# Reading an antibody interface with acyl carrier protein

The target, acyl carrier protein: MSDIADKVKKIVVEHLGVDESKVTPDASFIDDLGADSLDTVELVMAFEEAFSVEIPEDAAEKIATVKDAIDYIEKQKAA

The starting binder, an antibody Fv: VH: QVQLVQSGAEVKKPGASVKVSCKAFGYNFDKSYIHWVRQAPGQGLEWVGWIRPHKGKTNYAQKFQGRVTMTRDTSISTAYMELSRLRSDDTAVYYCARAFISRRMLDIWGQGTMVTVSS VL: DIQMTQSPSSVSASVGDRVTIACRASESVLNFLNWYQQRPGKAPQLLIKAASKLQSGVPSRFSGSGSGTDFTLTINSLQPEDFATYYCQQGLSSTSTFGGGTKLEIK

Predicted starting complex, target first:
């Protein structure tokens, strides 16, 4: 598990108050983790802060799962 | 211009309840959180909980579960904290503070409301 | 809950001194660590956000550092208006917590 994946998981667990075991790569923020639309905006802002990256609205709309967040952040850091 | 204005000091007897108000000015009340933080005389800051005005979602510190209720009235941009079954050790200044989502930092604070619980 | 421990609980210093205040979290809070200044009789004020970012209007003599579990607040060239109590606060968890505070007194 990458360092980015570990941090994304910790942010999701702490911000949503969900069991760590539910935060799998395939988990959907809304469908599986109980996030509403404002929760997802809050998570995106937390990811931007924690990783010092920008996540524009059009990219944020494509981040629906934990893996989507990890993949986006890994791509931004590799560039 | 961005500010939080709280209701005035309260004196209560043990066993009573108190409801403190916090009115927001100069920003979109629905886009942030309101936290409540208390400070007993000579003591540090103690987090009580938050409310998200948009849908009224709340989260309380375990110590206050069952005794605290946080509400809001979005039509007047006002948050409320009600603490029941008061004890003498609930004597404190109660602050409301605004937090930006994702950073969870308290950037704007109300002036504080002194609640004194005495016989 | 994530416990926040501050040290020292109080420190005496003179104008012009350099003062360092420590904050330790019981588990990683990443960079979600904020510092507040509370002058006597006043509400707290946000001083530093995200471990190291100064809030607008905060003098550059203040700095913050650290990540994970260990954080420091440093005041370079202490001024008379800096005599206050300083609190750290973790903003990672939905259940926020504060450190116990560090009272900075004039020597």
């Amino acid at each position: 598990m990458s360092d980015i994946a570990d941090k994304v998981k910790k942010i999701v667990v702490e911000h949503l108050g969900v069991d760590e075991s539910k935060v799998t790569p395939d988990a959907s923020f809304i469908d599986d983790l109980g996030a509403d639309s404002l929760d997802t905006v809050e998570l995106v802002m937390a990811f931007e802060e924690a990783f010092s990256v920008e996540i524009p609205e059009d990219a944020a709309e494509k981040i629906a799962t934990v893996k989507d967040a990890i993949d986006y952040i890994e791509k931004q850091k590799a560039a | 211009q961005v500010q939080l204005v709280q209701s005035g000091a309260e004196v209560k007897k043990p066993g009573a309840s108190v409801k403190v108000s916090c009115k927001a000015f100069g920003y979109n009340f629905d886009k942030s959180y309101i936290h409540w933080v208390r400070q007993a005389p000579g003591q540090g800051l103690e987090w009580v909980g938050w409310i998200r005005p948009h849908k009224g979602k709340t989260n309380y510190a375990q110590k206050f579960q069952g005794r605290v209720t946080m509400t809001r009235d979005t039509s007047i941009s006002t948050a409320y904290m009600e603490l029941s079954r008061l004890r003498s050790d609930d004597t404190a200044v109660y602050y409301c503070a605004r937090a930006f989502i994702s950073r969870r930092m308290l950037d704007i604070w109300g002036q504080g409301t002194m609640v004194t619980v005495s016989s | 809950d994530i416990q926040m421990t501050q040290s020292p609980s109080s420190v005496s210093a003179s104008v012009g001194d350099r003062v360092t205040i420590a904050c330790r979290a019981s588990e990683s809070v990443l960079n979600f660590l904020n510092w507040y200044q509370q002058r006597p009789g006043k509400a707290p004020q946000l001083l530093i956000k995200a471990a190291s970012k100064l809030q607008s209007g905060v003098p550059s003599r203040f700095s913050g550092s650290g990540s994970g579990t260990d954080f420091t607040l440093t005041i370079n060239s202490l001024q008379p208006e800096d005599f206050a109590t300083y609190y750290c606060q973790q903003g990672l968890s939905s259940t926020s917590t504060f450190g116990g505070g560090t009272k900075l007194e004039i020597k």

The site is mostly helical and rich in acidic residues. One stretch of the target presents K7, K10, I11, E14 and H15, and another runs from the loop residue D36 through L38, D39, E42, M45, A46, E49 and A50.

Binder residues carry HC for heavy chain or LC for light chain, and residues without a prefix belong to the target. Numbering is sequential along each chain. All structures here are predicted, and every binding outcome is computed from them rather than measured. Each variant is made from and compared with the reference, the best design up to that point.

## CDR-H1 and the acidic helix

In the starting design, HC Y33 lies against E42 and hydrogen-bonds to it. Is the binder predicted to bind better with HC Y33R?

Yes, better, and this variant becomes the reference. The arginine forms salt bridges with D39 and E42, so a positive charge probably suits this acidic pair more than a neutral ring does. Elsewhere, HC K31 gains contact with L38, and LC S93 settles against E14.

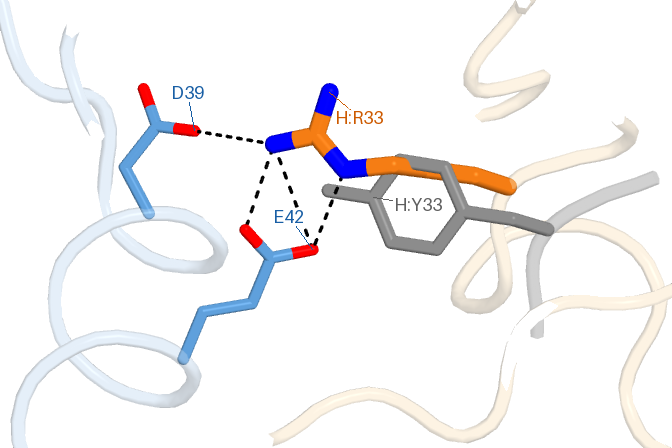
HC Y33R is shown with the old side chain in gray, the new one in orange, and target residues D39 and E42 in blue. Dashes in these pictures mark polar contacts in a single prediction; the text counts only contacts that most of the models share.

## The light-chain loops and CDR-H1

LC L92 rests against K10, I11 and E14 and makes a backbone hydrogen bond to H15, while LC S94 bonds to E14 backbone to backbone. Do LC L92D and LC S94G together help or harm predicted binding?

They harm it greatly, and no reliable binding arrangement emerges. Aspartate beside I11 and E14 may be unwelcome, and glycine may loosen the loop, but their effects cannot be separated.

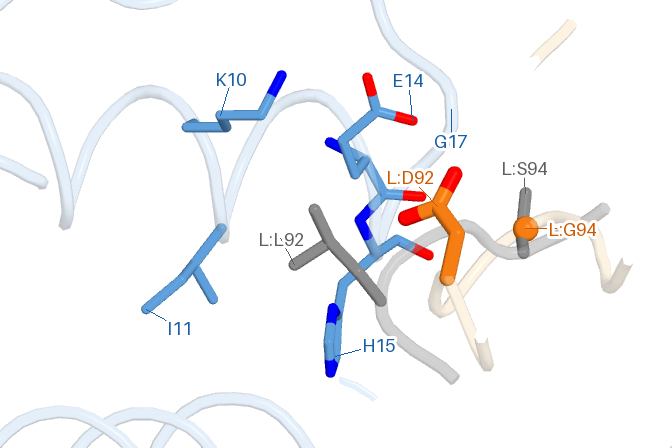
LC L92D and LC S94G are overlaid on the reference pose near K10, I11, E14 and H15.

HC R33 pairs with D39 and E42, and LC A50 touches E49. Does combining HC R33Y with LC A50K reduce the predicted affinity?

No, it stays about the same, and the reference is kept. The binder sits differently, with HC Y33 against M45 and LC K50 in a salt bridge with E54. That bridge may offset the lost arginine, though the shifted pose makes this uncertain.

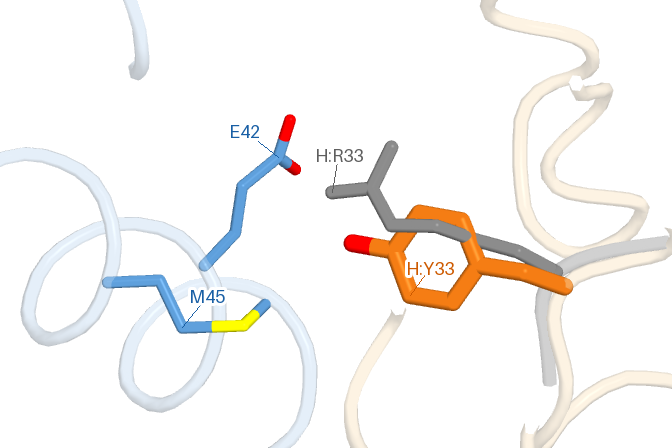
HC R33Y appears near E42 and M45, with the reference binder overlaid on the new pose.

LC N31 hydrogen-bonds to the backbone of E49. Is modelled binding better with LC N31K?

No, worse. The lysine bonds to S52 instead, which suggests that the shorter asparagine is better sized to meet the target's backbone.

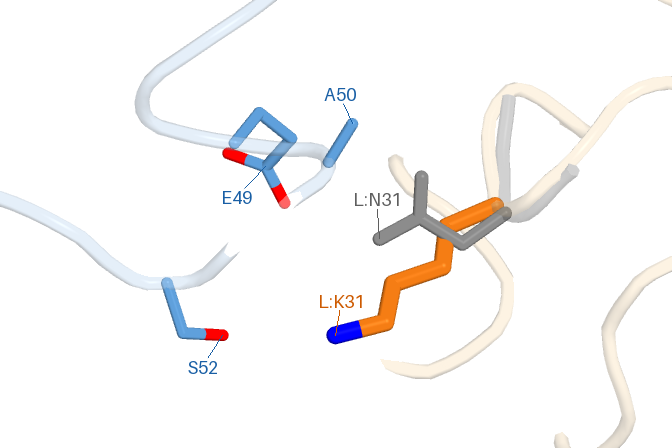
LC N31K is shown with E49, A50 and S52.

HC R33 forms salt bridges with D39 and E42, as LC K53 does with E49. Does pairing HC R33Y with LC K53H help or harm computed binding?

It harms it severely. HC Y33 regains its original contacts with E42, but LC H53 finds no lasting partner. HC K31 also lets go of L38, and HC R104 of H15. Removing positive charge at both ends of the acidic helix probably compounds the cost.

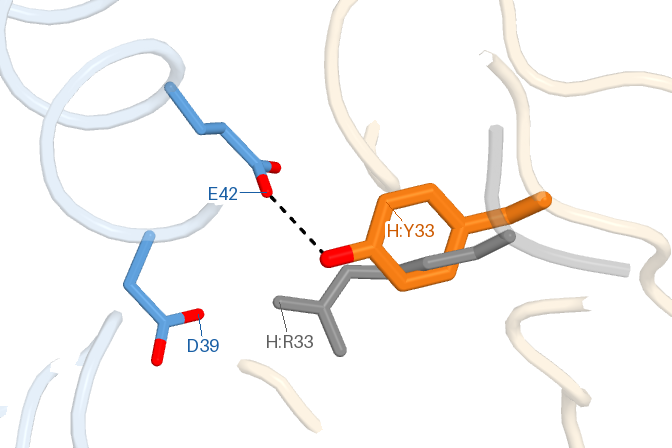
HC R33Y is shown beside D39 and E42.

## CDR-L3 and the surface around E14

LC S93 sits against E14 and hydrogen-bonds to it. Does LC S93I reduce the expected affinity?

Yes, sharply. The binder can no longer be placed with confidence. Isoleucine lacks the hydroxyl, and its branched side chain may crowd E14.

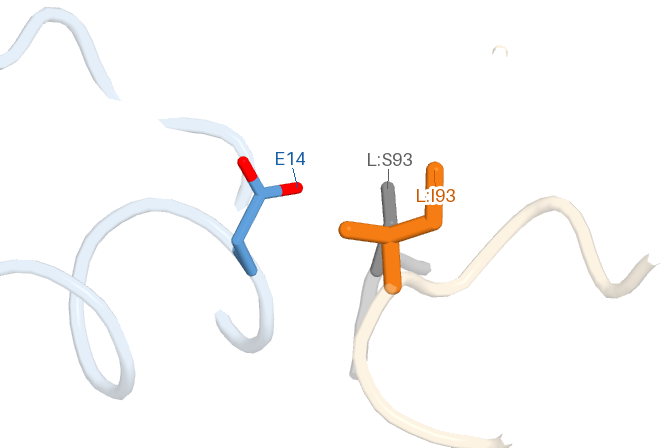
LC S93I is shown next to E14.

LC L92 covers K10, I11 and E14, and LC S94 holds the backbone of E14. Is the binder expected to bind better with LC L92N and LC S94E?

No, far worse, and the prediction settles on no dependable pose. Lost hydrophobic contact and added negative charge near E14 are both plausible causes.

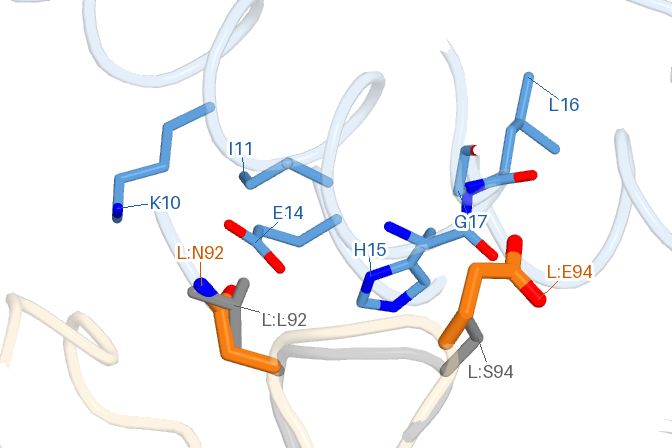
LC L92N and LC S94E are overlaid on the reference pose near K10, I11, E14 and G17.

Besides those side-chain contacts, LC L92 has its backbone bond to H15. Does LC L92F alone help or harm predicted binding?

It does great harm. Phenylalanine still meets K10, I11 and E14, but the bond to H15 disappears, as does a salt bridge from HC R104 to E42. Hydrophobic character seems insufficient here without leucine's size and shape.

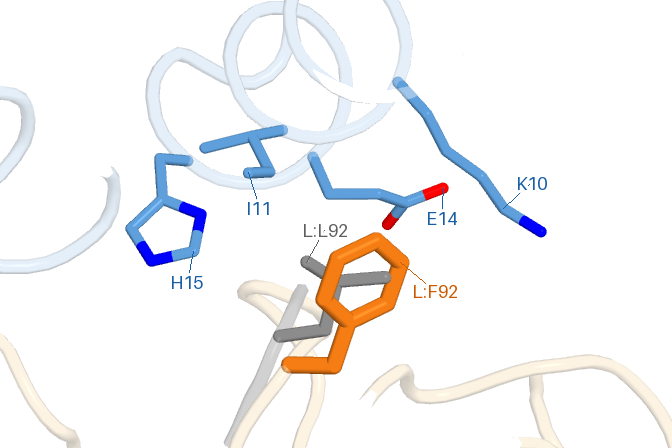
LC L92F is shown among K10, I11, E14 and H15.

LC S93 is a hydrogen-bond partner for E14. Does LC S93D lower the computed affinity?

Yes, by a wide margin. Aspartate stays against E14, where the like charges probably repel. LC L30 gains contact with K10, but HC K57 loses its salt bridge to D39 and HC R104 loses its hold on H15.

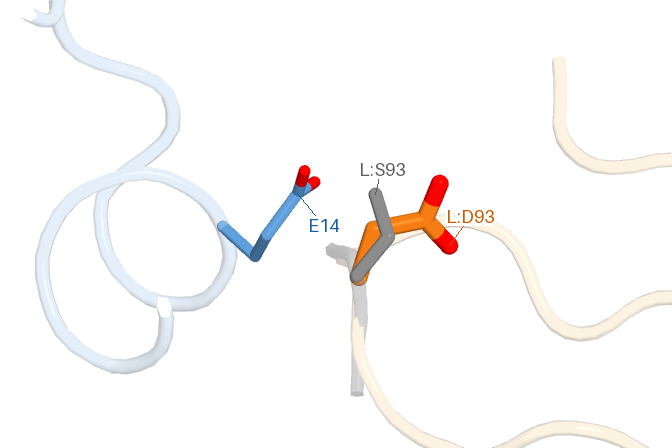
LC S93D is shown beside E14.

LC S94 bonds to E14 through the backbone. Is predicted binding better with LC S94K?

No, about the same, so the change is not kept. Lysine preserves the bond and adds contact with G17. A backbone interaction probably leaves some freedom in the choice of side chain.

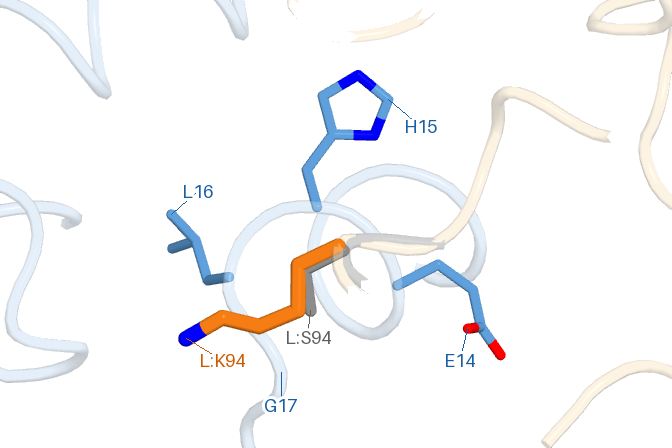
LC S94K is shown with E14, H15, L16 and G17.

## CDR-L1, CDR-H3 and neighboring loops

In the reference, LC S28 only grazes K10. Does LC S28W help or harm modelled binding?

It harms it. Tryptophan spreads over D6, K7 and K10, but LC N31 loses its bond to the E49 backbone. The large ring may displace the loop enough to outweigh the added contact.

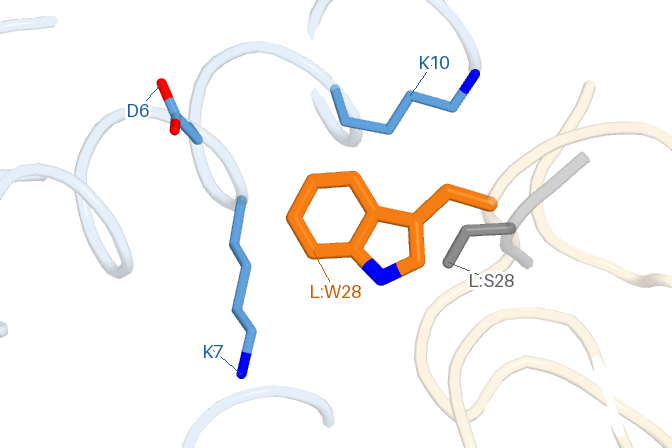
LC S28W is shown with D6, K7 and K10.

HC D30 has no consistent contact with the target, whereas LC F32 nestles against I11, A46 and A50. Do HC D30W and LC F32N together reduce the predicted affinity?

Yes, greatly, and the complex has no trustworthy pose. Taking the ring off a hydrophobic patch is a likely cause, although the tryptophan may contribute.

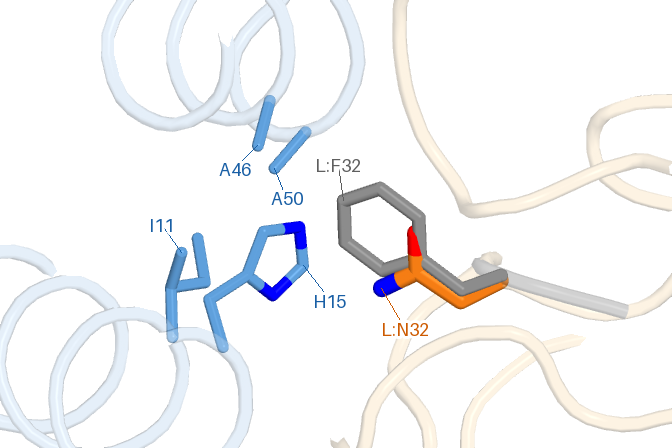
LC F32N is overlaid on the reference pose near I11, H15, A46 and A50.

HC S102 lies against M45. Is computed binding better with HC S102G?

Yes, better, and the change joins HC Y33R in the reference. Glycine only brushes E42 and M45, while neighboring HC R103 now rests on M45. Removing the side chain may give CDR-H3 the room or flexibility to fit more closely.

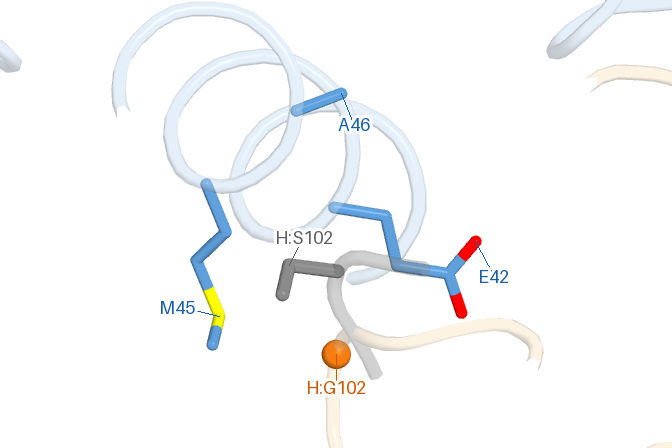
HC S102G is shown near E42, M45 and A46.

In this reference, LC F32 contacts I11, A46, E49 and A50. Does LC F32V help or harm expected binding?

It harms it badly, leaving the binder's placement uncertain. Valine is hydrophobic but probably too short to span the patch.

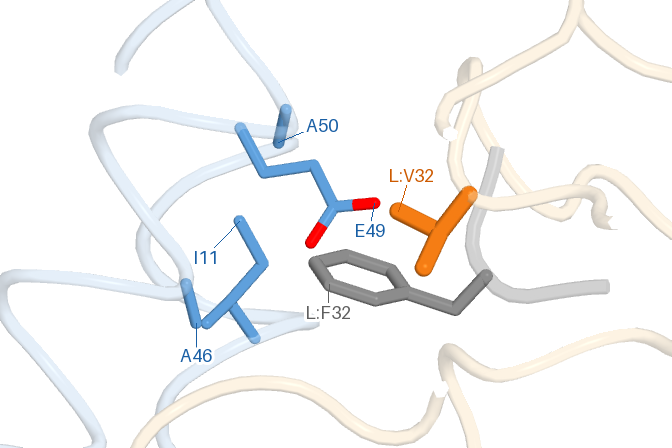
LC F32V is shown with I11, A46, E49 and A50.

The LC F32 ring reaches from I11 across to A46, E49 and A50. Does LC F32I reduce the modelled affinity?

Yes, steeply. Isoleucine makes no persistent contact with the target. HC R104 gains a hydrogen bond to H15 but loses its salt bridge to E42, and LC L92 loses its backbone bond to H15. The ring's reach and flat shape seem to support the surrounding contacts too.

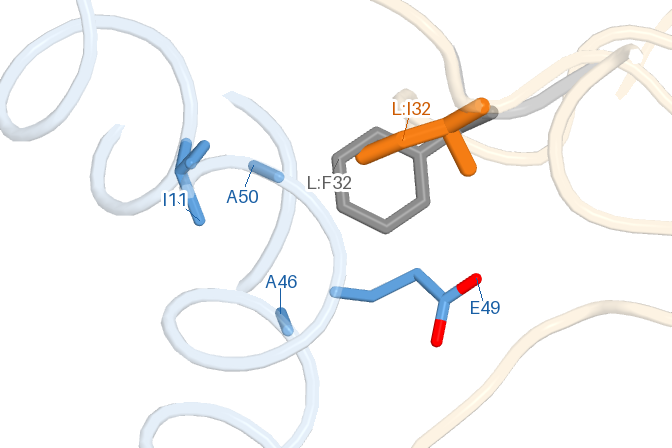
LC F32I is shown with I11, A46, E49 and A50.

LC L92 lies on K10, I11 and E14, and LC S93 hydrogen-bonds to E14. Is the binder predicted to bind better with LC L92Y and LC S93Y?

No, far worse, with no convincing pose. Adjacent tyrosines probably overfill this space, in line with the cost of a larger side chain at either position alone.

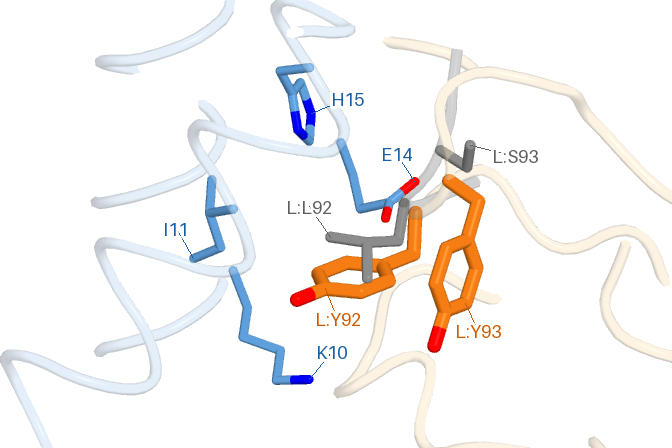
LC L92Y and LC S93Y are shown with K10, I11, E14 and H15.

LC N31 still bonds to the E49 backbone. Does LC N31H help or harm computed binding?

It harms it. Histidine loses that bond and only skims A50. Lysine gives up the same bond, which strengthens the inference that it matters.

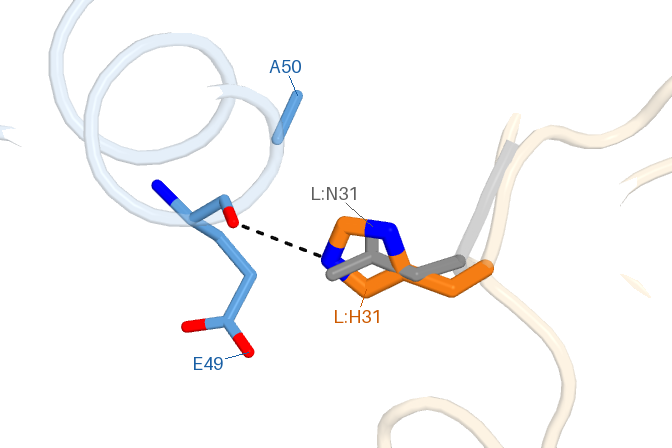
LC N31H is shown beside E49 and A50.

HC M105 has no stable contact with the target, and LC L30 touches K7 and I11. Do HC M105R and LC L30I together reduce the predicted affinity?

No, they raise it, and both are kept. HC R105 forms a salt bridge with E49, and LC I30 reaches K10 as well as K7 and I11. E49 also gains contact with HC R103 while parting from LC F32 and LC K53. The gain could come from the new charge pairing, the closer hydrophobic fit, or both.

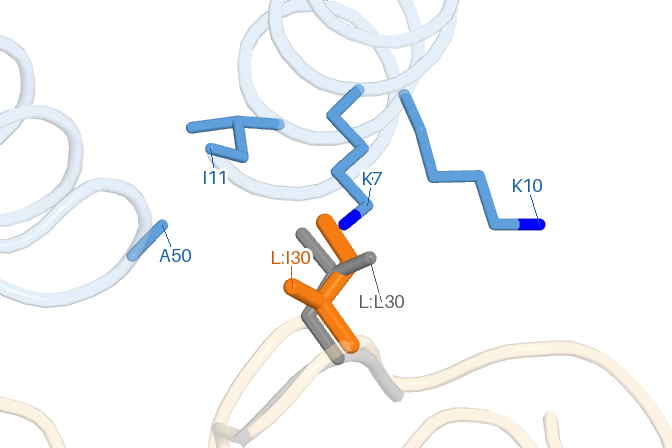
LC L30I is shown with K7, K10, I11 and A50.

## The whole interface

The best design overall carries HC Y33R, HC S102G, HC M105R and LC L30I, and it is predicted to bind far better than the start.

Its sequence: VH: QVQLVQSGAEVKKPGASVKVSCKAFGYNFDKSRIHWVRQAPGQGLEWVGWIRPHKGKTNYAQKFQGRVTMTRDTSISTAYMELSRLRSDDTAVYYCARAFIGRRRLDIWGQGTMVTVSS VL: DIQMTQSPSSVSASVGDRVTIACRASESVINFLNWYQQRPGKAPQLLIKAASKLQSGVPSRFSGSGSGTDFTLTINSLQPEDFATYYCQQGLSSTSTFGGGTKLEIK

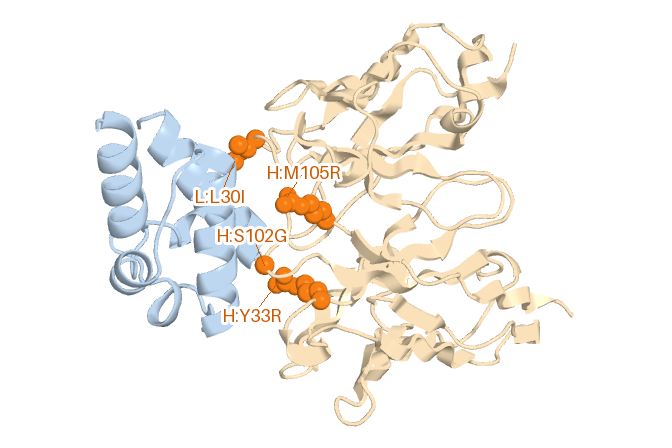
The final complex shows the target in pale blue, the binder in pale orange, and side chains that differ from the start as orange spheres.

Along the target's acidic stretch, the predictions favor positive heavy-chain side chains. HC R33, HC R52, HC K57 and HC R104 engage the cluster of D36, D39 and E42, while HC R103 and HC R105 pair with E49. Glycine is preferred to serine at HC 102, beside that run of CDR-H3 arginines.

On the light chain, they favor exact fit around I11: phenylalanine at LC 32, leucine at LC 92 and an aliphatic side chain at LC 30. Small polar residues supply the hydrogen bonds, with LC N31 meeting the E49 backbone and LC S93 meeting E14. LC 94 bonds through its backbone and accepts serine or lysine.

The predictions argue against smaller side chains at LC 32, aromatic rings at LC 92, bulk or negative charge at LC 93, tryptophan at LC 28, and lysine or histidine at LC 31. They favor adding positive charge opposite the target's acids while preserving the light chain's close fit and backbone hydrogen bonds.